The target is a bacterial KfrA N-terminal DNA-binding domain-containing protein, possibly just one domain of it.

Target sequence: MTSQRPTTLERAYQLAREGRCRTVSDIKQALSSEGYDRLQDALYGPKLSADLRKLCREHYVAASGEPAAE

Starting antibody Fv, numbered sequentially along each chain: VH: EVQLQESGPSLVKPSQTLSLTCSVTGDSVTNHVWSWIRKFPGNKLEYMGYISVIGTIDYHPSLKSRISITRDTSKNQYYLQLNSVTTEDTATYYCARELYGYWGQGTSVTVSS VL: DIVLTQSPATLSVTPGDSVSLSCRASQSVSNYLHWYQQKSHESPRLLIKYASTSMSGIPSRFSGSGSGTDFTLSINSVETEDFGMYFCQQETVDSDTFGGGTKLEIK

Structure prediction before any mutation:
Amino acid sequence: MTSQRPTTLERAYQLAREGRCRTVSDIKQALSSEGYDRLQDALYGPKLSADLRKLCREHYVAASGEPAAE
Amino acid sequence: EVQLQESGPSLVKPSQTLSLTCSVTGDSVTNHVWSWIRKFPGNKLEYMGYISVIGTIDYHPSLKSRISITRDTSKNQYYLQLNSVTTEDTATYYCARELYGYWGQGTSVTVSS
Amino acid sequence: DIVLTQSPATLSVTPGDSVSLSCRASQSVSNYLHWYQQKSHESPRLLIKYASTSMSGIPSRFSGSGSGTDFTLSINSVETEDFGMYFCQQETVDSDTFGGGTKLEIK
């Protein structure tokens, strides 16, 4: 049985829960770096943004031991 | 293919609670934002509320005191309850998935004594 | 509460005409404005999302423009299947609203 790649929406929620993204913009950057495209179609809208912001606030953990990235 | 189907009574008496079910196939009710919308006689559409991926629920302010939206992930359904109905609640009720590219067929509900 | 005012209320045209339908918001909705078509006895059909993005399968004669408070749905060369109601809808976290609609009818 083959594992299927998560959809853009599913991956956005995974990223928010993993705690490495502080903002929705961070989620979009991570999605882009993972090869997802058409992000505005999948993540655009106030209701989805509110969910993702809430998850980011609840799960974000600043990276430790790493220099700050610009 | 994503499909939504509304079910529930077609006639409800004033002061009772209207309860509707949206059955979803082809997608999970935990994957998107799921909404209830109604169309009044005279072709006026009213957004009623939603339930989100993480279970956030929000309602149109005009309905907030008497509306409830819930879901059952094991049945892949979500629900509308509207308390204390009056004849003004007579409408066709739709369930829909954000970005509202997917709608049920609608169910006609009449509130009458 | 954001009021969407659609004009005209009724637009009578001959097939082949090009038309524009207006939707004006009482305060800025950025580009969170969507357009729907609804024919008799059917569910609404999403045509345009986020002011100008056409949904898959929508004929190219439909297009949307605008941002902020003033939005337009354009139909180039109206076809007989295009007659019906058109609604705009704004999207917020807690209070989506719909416009009152424009009826597109045969002249």

Every structure and binding outcome here is a computational prediction, not a measurement.

## Round 1

We begin with three heavy-chain mutations: Asn31 to Gly, Thr56 to Val and Leu99 to Asp. Asn31 grazes target Leu9 and Glu10, Thr56 hydrogen-bonds to target Asp51, and Leu99 brushes target Asp41 and Tyr44.

When these are introduced, the predicted complex is tighter, so we keep all three. Val56 trades the hydrogen bond for packing on target Lys54, Asp99 rests against target Tyr44, and Gly31 only grazes target Leu9. The added packing may help, though we cannot divide the credit.

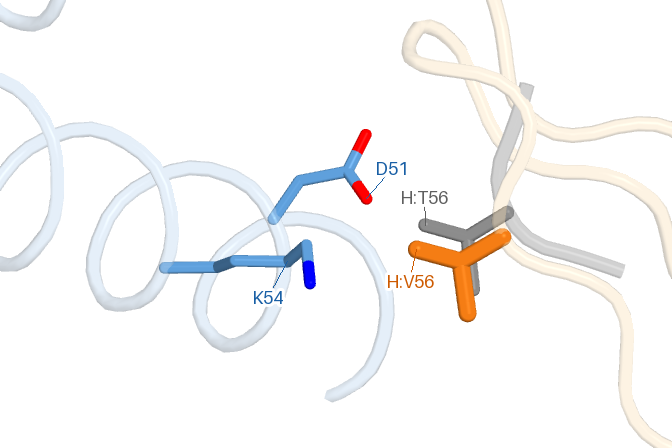
Heavy-chain Thr56 to Val near target Asp51 and Lys54, with the old side chain gray, the new one orange and target residues blue. Here and below, any dashes link polar atoms that lie close in one sampled model; the description keeps to bonds found in a majority of the models.

## Round 2

Next come heavy-chain Glu98 to Asp and Tyr100 to Phe, both in CDR-H3. Glu98 lies against target Tyr44 and Lys47, forming a salt bridge with the lysine. Tyr100 has no steady contact.

This binder should bind more avidly than the best design so far, and both mutations stay. Asp98 keeps the salt bridge but leaves Tyr44, while Phe100 remains out of contact. Perhaps the shorter acid holds the lysine while giving the tyrosine room.

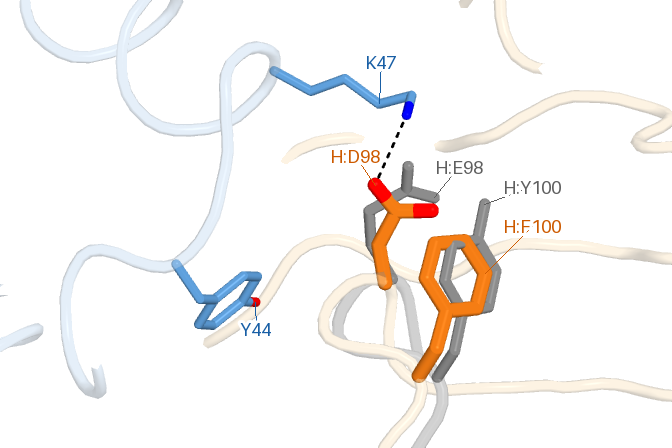
Heavy-chain Glu98 to Asp and Tyr100 to Phe, with target Tyr44 and Lys47.

## Round 3

Now we try heavy-chain Asp98 to Asn and light-chain Lys49 to Phe. Asp98 pairs with target Lys47, and Lys49, a framework residue, skims target Tyr44.

The variant is a far weaker predicted binder. Asn98 still touches Lys47 but cannot form a salt bridge, Phe49 makes no steady contact, and three hydrogen bonds to target Tyr44 disappear. Losing the charge is a likely cause.

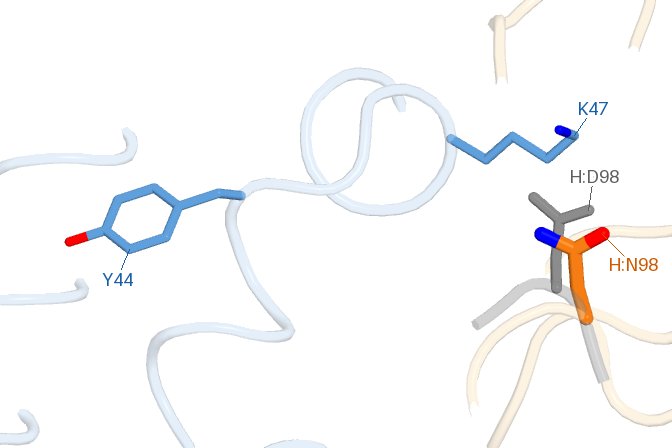
Heavy-chain Asp98 to Asn, with target Tyr44 and Lys47.

## Round 4

We take heavy-chain Asp98 to Tyr and Asp99 to Ala, with light-chain Tyr50 to Asn. The aspartates meet target Lys47 and Tyr44 respectively. Tyr50 touches target Gln40 and hydrogen-bonds to the Tyr44 backbone.

This binder is modelled to bind much more weakly. Tyr98 packs against target Gly45, Lys47 and Leu48, and Ala99 still meets Tyr44, but Asn50 loses contact. Extra packing apparently cannot replace the salt bridge and the lost hydrogen bonds to Tyr44.

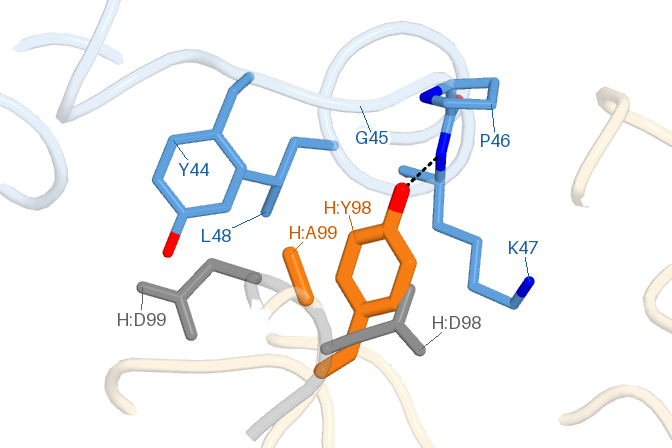
Heavy-chain Asp98 to Tyr and Asp99 to Ala, with target Tyr44 through Leu48.

## Round 5

Here we have heavy-chain Arg97 to Lys and Asp99 to His, plus light-chain Asp96 to Asn. Arg97 grazes target Tyr44, Asp99 packs against it, and Asp96 forms a salt bridge with target Lys47.

With these mutations, the predicted complex is far weaker. No reliable binding arrangement emerges, so we can only suspect the removal of acids near Lys47.

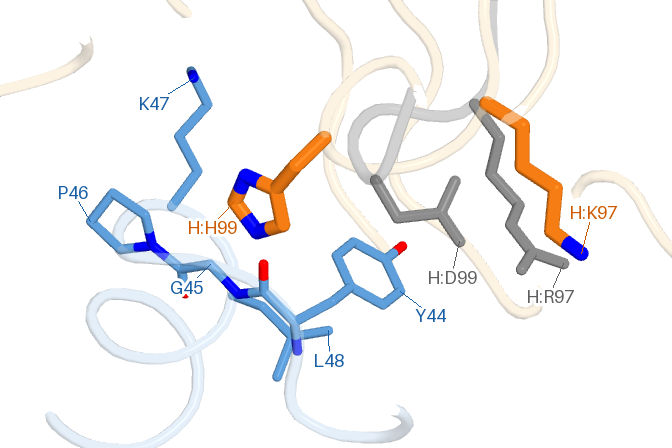
Heavy-chain Asp99 to His and Arg97 to Lys, overlaid on the earlier pose by target Tyr44 through Leu48.

## Round 6

Consider heavy-chain Val29 to Ile and Val53 to Ala. Val29 has no steady contact. Val53, in CDR-H2, leans on target Tyr13 and hydrogen-bonds through its backbone to target Asp51.

This binder should bind far less avidly. Ala53 still reaches Tyr13, but the hydrogen bond goes, as does heavy-chain Val33's packing on target Leu48. Ile29 makes no contact, so either mutation may have shifted the loops.

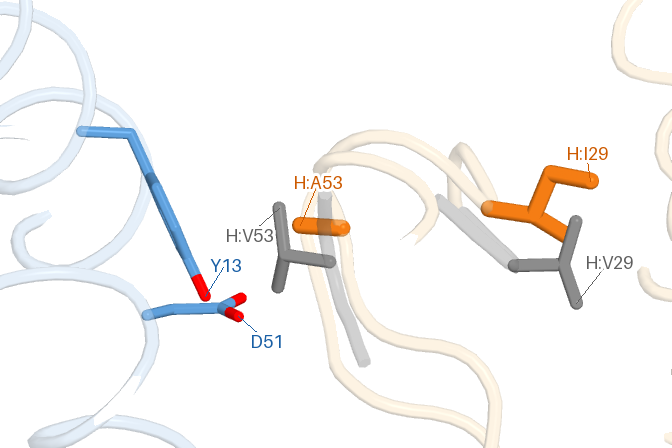
Heavy-chain Val53 to Ala and Val29 to Ile, with target Tyr13 and Asp51.

## Round 7

We turn to heavy-chain Tyr50 to Phe and Arg97 to Asn, with light-chain Glu91 to Asp. Tyr50 flanks target Lys47, Arg97 brushes target Tyr44, and Glu91 touches target Pro46 while pairing with Lys47.

The variant is a much weaker predicted binder, with no dependable placement on the target. A shorter acid at 91 might fall short of the lysine, but that is conjecture.

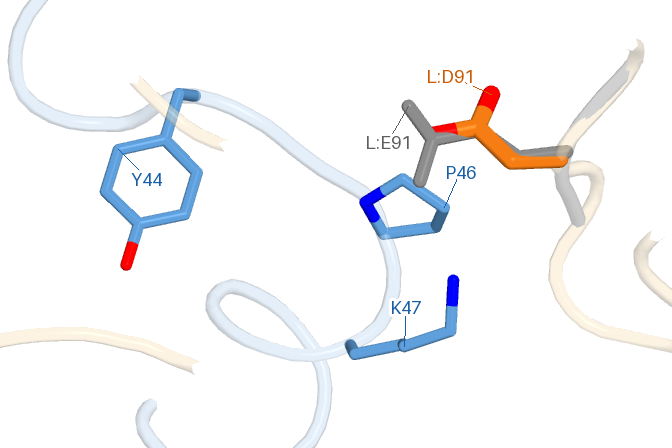
Light-chain Glu91 to Asp, overlaid on the earlier pose by target Tyr44, Pro46 and Lys47.

## Round 8

Next are heavy-chain Ile54 to Val and light-chain Tyr50 to His. Ile54 sits among target Tyr13, Asp51, Lys54 and Leu55, while Tyr50 meets target Gln40 and the Tyr44 backbone.

This binder is computed to bind more weakly. Val54 keeps the backbone hydrogen bond to Asp51 but loses Tyr13 and Lys54, and His50 merely skims Tyr44. Both replacements seem too short.

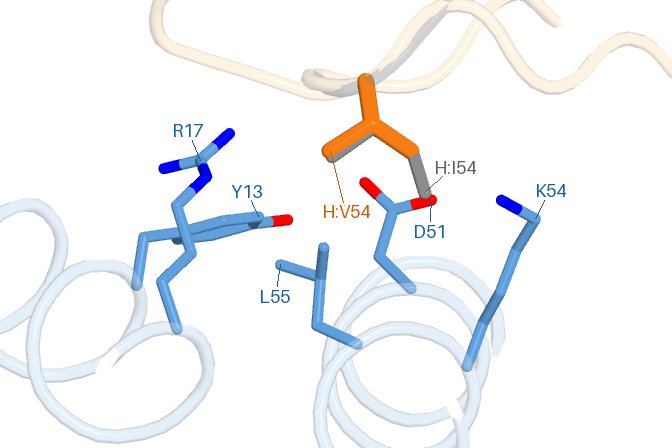
Heavy-chain Ile54 to Val, with target Tyr13, Asp51, Lys54 and Leu55.

## Round 9

We try heavy-chain Asp99 to Gly and Phe100 to Tyr, plus light-chain Thr92 to Ser. Asp99 rests on target Tyr44, Phe100 has no steady contact, and Thr92 grazes target Pro46 and Lys47.

When these go in, the modelled complex is weaker. Gly99 and Ser92 lose contact, Tyr100 brushes Lys47, and heavy-chain Val33 loses its hydrogen bond to Tyr44. Glycine may loosen CDR-H3.

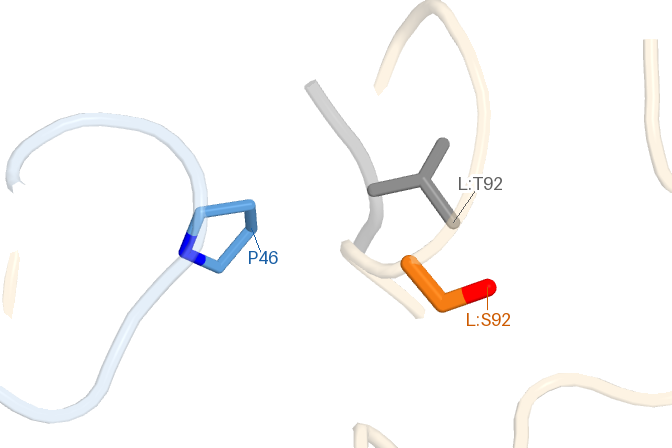
Light-chain Thr92 to Ser, with target Pro46.

## Round 10

Now come heavy-chain His32 to Trp, Tyr50 to Phe and Val53 to Gly. His32 touches target Leu9 and hydrogen-bonds to target Tyr44. Tyr50 meets target Lys47, and Val53 meets target Tyr13 and Asp51.

This binder should bind far less avidly, and its position becomes uncertain. Tryptophan could crowd Tyr44, while glycine offers Tyr13 no side chain.

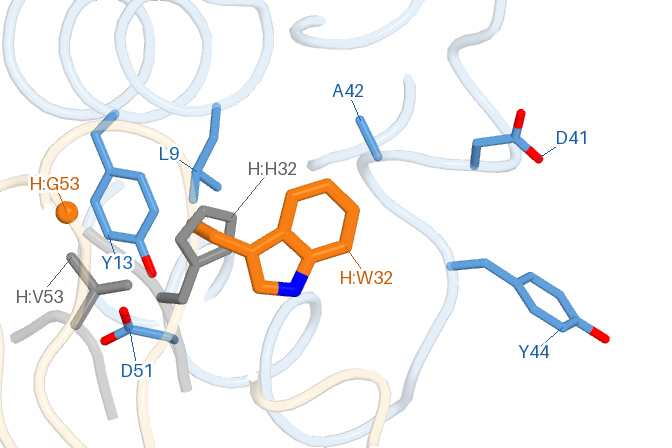
Heavy-chain His32 to Trp and Val53 to Gly, with target Leu9, Tyr13, Tyr44 and Asp51.

## Round 11

We combine heavy-chain Gly31 to Leu and Ser52 to Ala with light-chain Tyr50 to Phe. Gly31 grazes target Leu9. Ser52 hydrogen-bonds to target Asp51, and Tyr50 to the backbone of target Tyr44.

The variant is a weaker predicted binder. Leu31 packs on target Leu9 and Glu10, and Ala52 and Phe50 stay in contact, but both hydrogen bonds vanish. That suggests at least one hydroxyl matters.

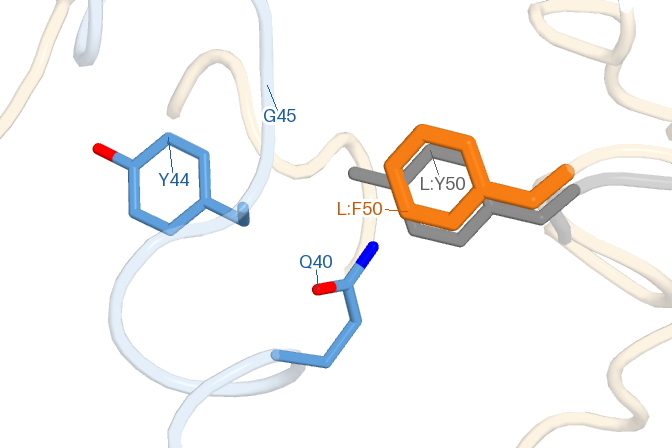
Light-chain Tyr50 to Phe, with target Gln40, Tyr44 and Gly45.

## Round 12

This round takes light-chain Lys49 to Arg, Glu91 to Leu and Thr92 to Leu. Lys49 skims target Tyr44, Glu91 pairs with target Lys47 beside Pro46, and Thr92 brushes both of those.

This binder is expected to bind more weakly. Arg49 gains a salt bridge to target Asp41, while the leucines only graze Pro46. The new ion pair apparently does not repay the one lost at Lys47.

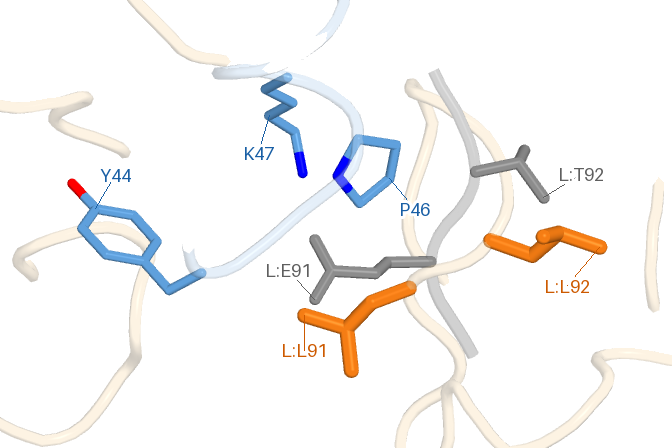
Light-chain Glu91 to Leu and Thr92 to Leu, with target Tyr44, Pro46 and Lys47.

## Round 13

We try light-chain Tyr32 to Ser, in CDR-L1, and Ser54 to Leu, in CDR-L2. Neither old residue steadily touches the target at this point.

With this pair, the predicted complex is tighter, and we carry both forward. Neither new residue touches the target either, so the contacts do not explain the gain.

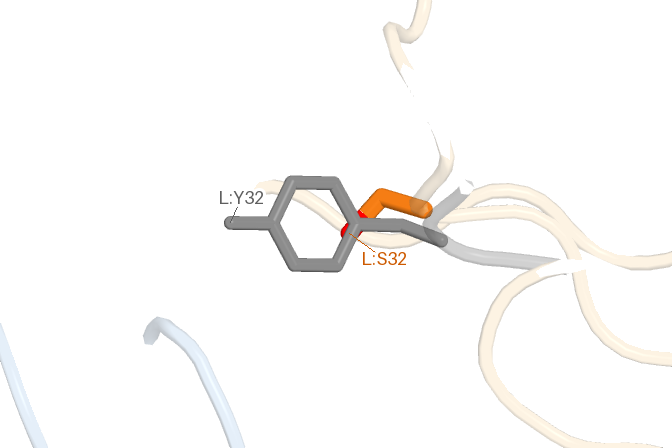
Light-chain Tyr32 to Ser, with no target residue close enough to draw.

## Round 14

Next we have heavy-chain Val53 to Glu and Ile54 to Met. Both old residues lean on target Tyr13 and hydrogen-bond through their backbones to target Asp51.

This binder should bind far less avidly, and it finds no convincing placement. Glutamate might repel Asp51, and flexible methionine may fit less snugly.

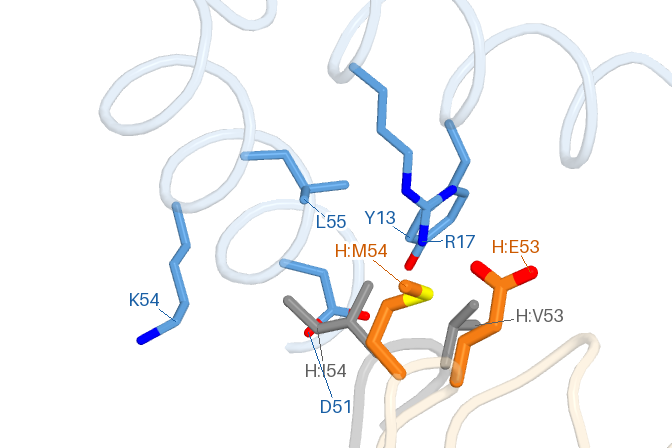
Heavy-chain Ile54 to Met and Val53 to Glu, overlaid on the earlier pose by target Tyr13, Asp51 and Leu55.

## Round 15

Consider heavy-chain Val33 to Thr and Ile54 to Phe. Val33 packs against target Lys47 and Leu48, and its backbone hydrogen-bonds to target Tyr44. Ile54 sits between target Tyr13 and Leu55.

The variant is a far weaker predicted binder, again without a trustworthy arrangement. Threonine may be too polar beside Leu48, or phenylalanine too bulky.

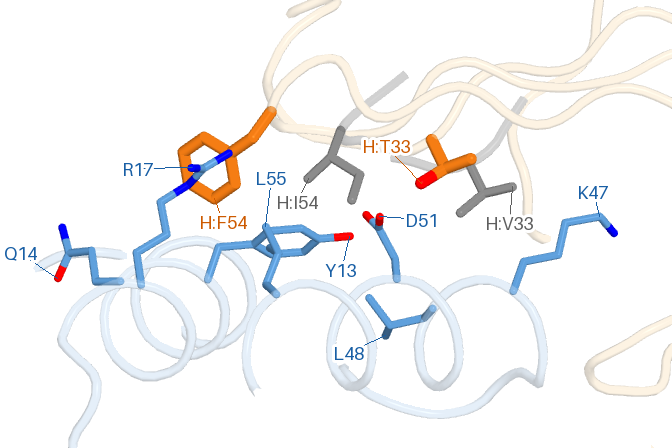
Heavy-chain Ile54 to Phe and Val33 to Thr, with target Tyr13, Lys47, Leu48 and Leu55.

## Round 16

We take heavy-chain Tyr50 to Lys, with light-chain Glu91 to Ile and Asp96 to Gln. All three old residues meet target Lys47, the acids through salt bridges.

This binder is computed to bind far more weakly, and it docks differently. Lys50 pairs with target Glu58 but lies near the like charges of target Arg17 and Lys54. Ile91 meets Arg17, and Gln96 has no steady partner. Dismantling the acidic pocket probably releases Lys47.

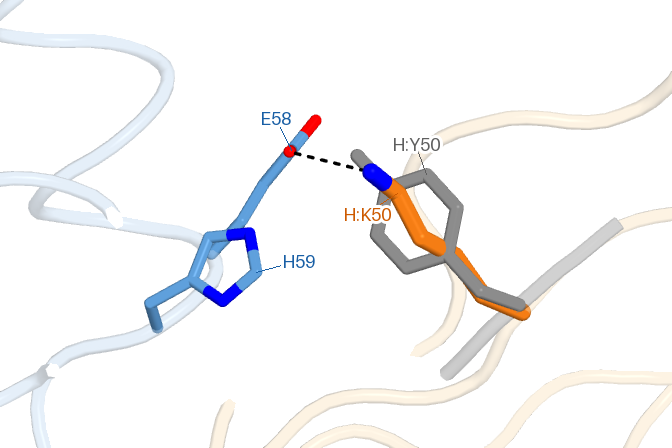
Heavy-chain Tyr50 to Lys, with the old binder overlaid on the new pose by target Glu58 and His59.

## Round 17

Here are heavy-chain Gly31 to Asn and Val56 to Phe. Gly31 grazes target Leu9, and Val56 now only brushes target Asp51 and Lys54.

When these are introduced, the predicted complex is much weaker. Asn31 regains its light touch on target Glu10, and Phe56 packs on Lys54. These modest changes do not account for so large a drop.

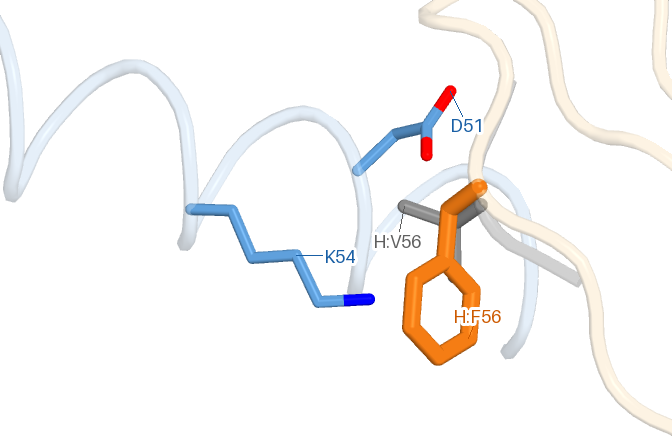
Heavy-chain Val56 to Phe, with target Asp51 and Lys54.

## Round 18

We try heavy-chain Asp98 to Leu and Asp99 to Leu. Asp98 pairs with target Lys47, and Asp99 rests on target Tyr44.

This binder should bind far less avidly. Leu98 loses contact, Leu99 just brushes target Leu48, and three hydrogen bonds to Tyr44 go. As with Asn and Tyr at 98, the missing negative charge is a plausible reason.

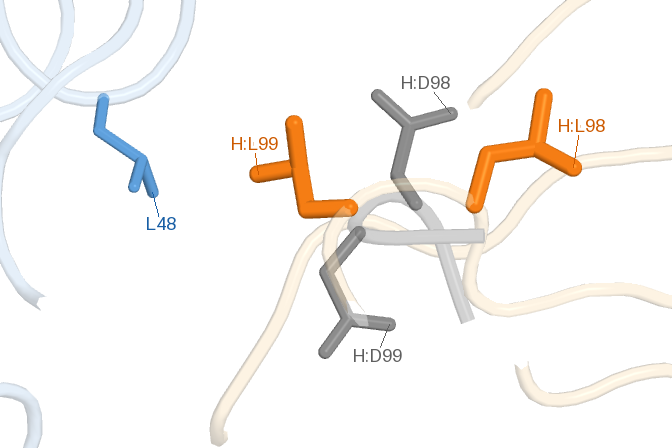
Heavy-chain Asp98 to Leu and Asp99 to Leu, with the old binder overlaid on the new pose by target Leu48.

## The resulting design

The overall best comes from round 13, with far stronger predicted binding than the start and a confidently modelled interface. It carries heavy-chain Gly31, Val56, Asp98, Asp99 and Phe100, and light-chain Ser32 and Leu54.

Final sequence: VH: EVQLQESGPSLVKPSQTLSLTCSVTGDSVTGHVWSWIRKFPGNKLEYMGYISVIGVIDYHPSLKSRISITRDTSKNQYYLQLNSVTTEDTATYYCARDDFGYWGQGTSVTVSS VL: DIVLTQSPATLSVTPGDSVSLSCRASQSVSNSLHWYQQKSHESPRLLIKYASTLMSGIPSRFSGSGSGTDFTLSINSVETEDFGMYFCQQETVDSDTFGGGTKLEIK

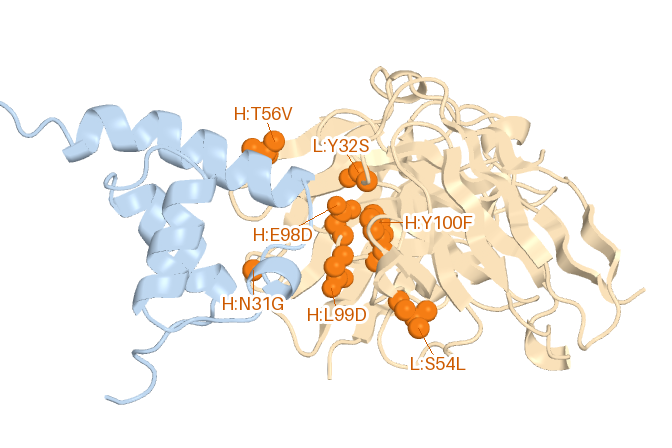
The final complex, with the target pale blue, the binder pale orange and side chains that differ from the start as orange spheres.

## What this target wants

Since the mutations always come in groups, claims about single positions remain inferences. Above all, the predictions favor surrounding target Lys47 with acids: heavy-chain Asp98 and light-chain Glu91 and Asp96. Heavy-chain Tyr47, Tyr50 and Val33 supply the packing around that lysine.

At target Tyr44, they favor hydrogen bonds from heavy-chain His32 and the Val33 backbone, and from light-chain Lys49 and Tyr50, with heavy-chain Asp99 alongside. At target Asp51, they favor the hydroxyl of heavy-chain Ser52 and the backbones of Val53 and Ile54, whose branched, nonpolar side chains cover target Tyr13 and Leu55.

The predictions argue against neutralizing the acids, stripping those hydroxyls, or shrinking, enlarging or charging the tip of CDR-H2. Extra packing does not appear to make up for the loss of these polar anchors.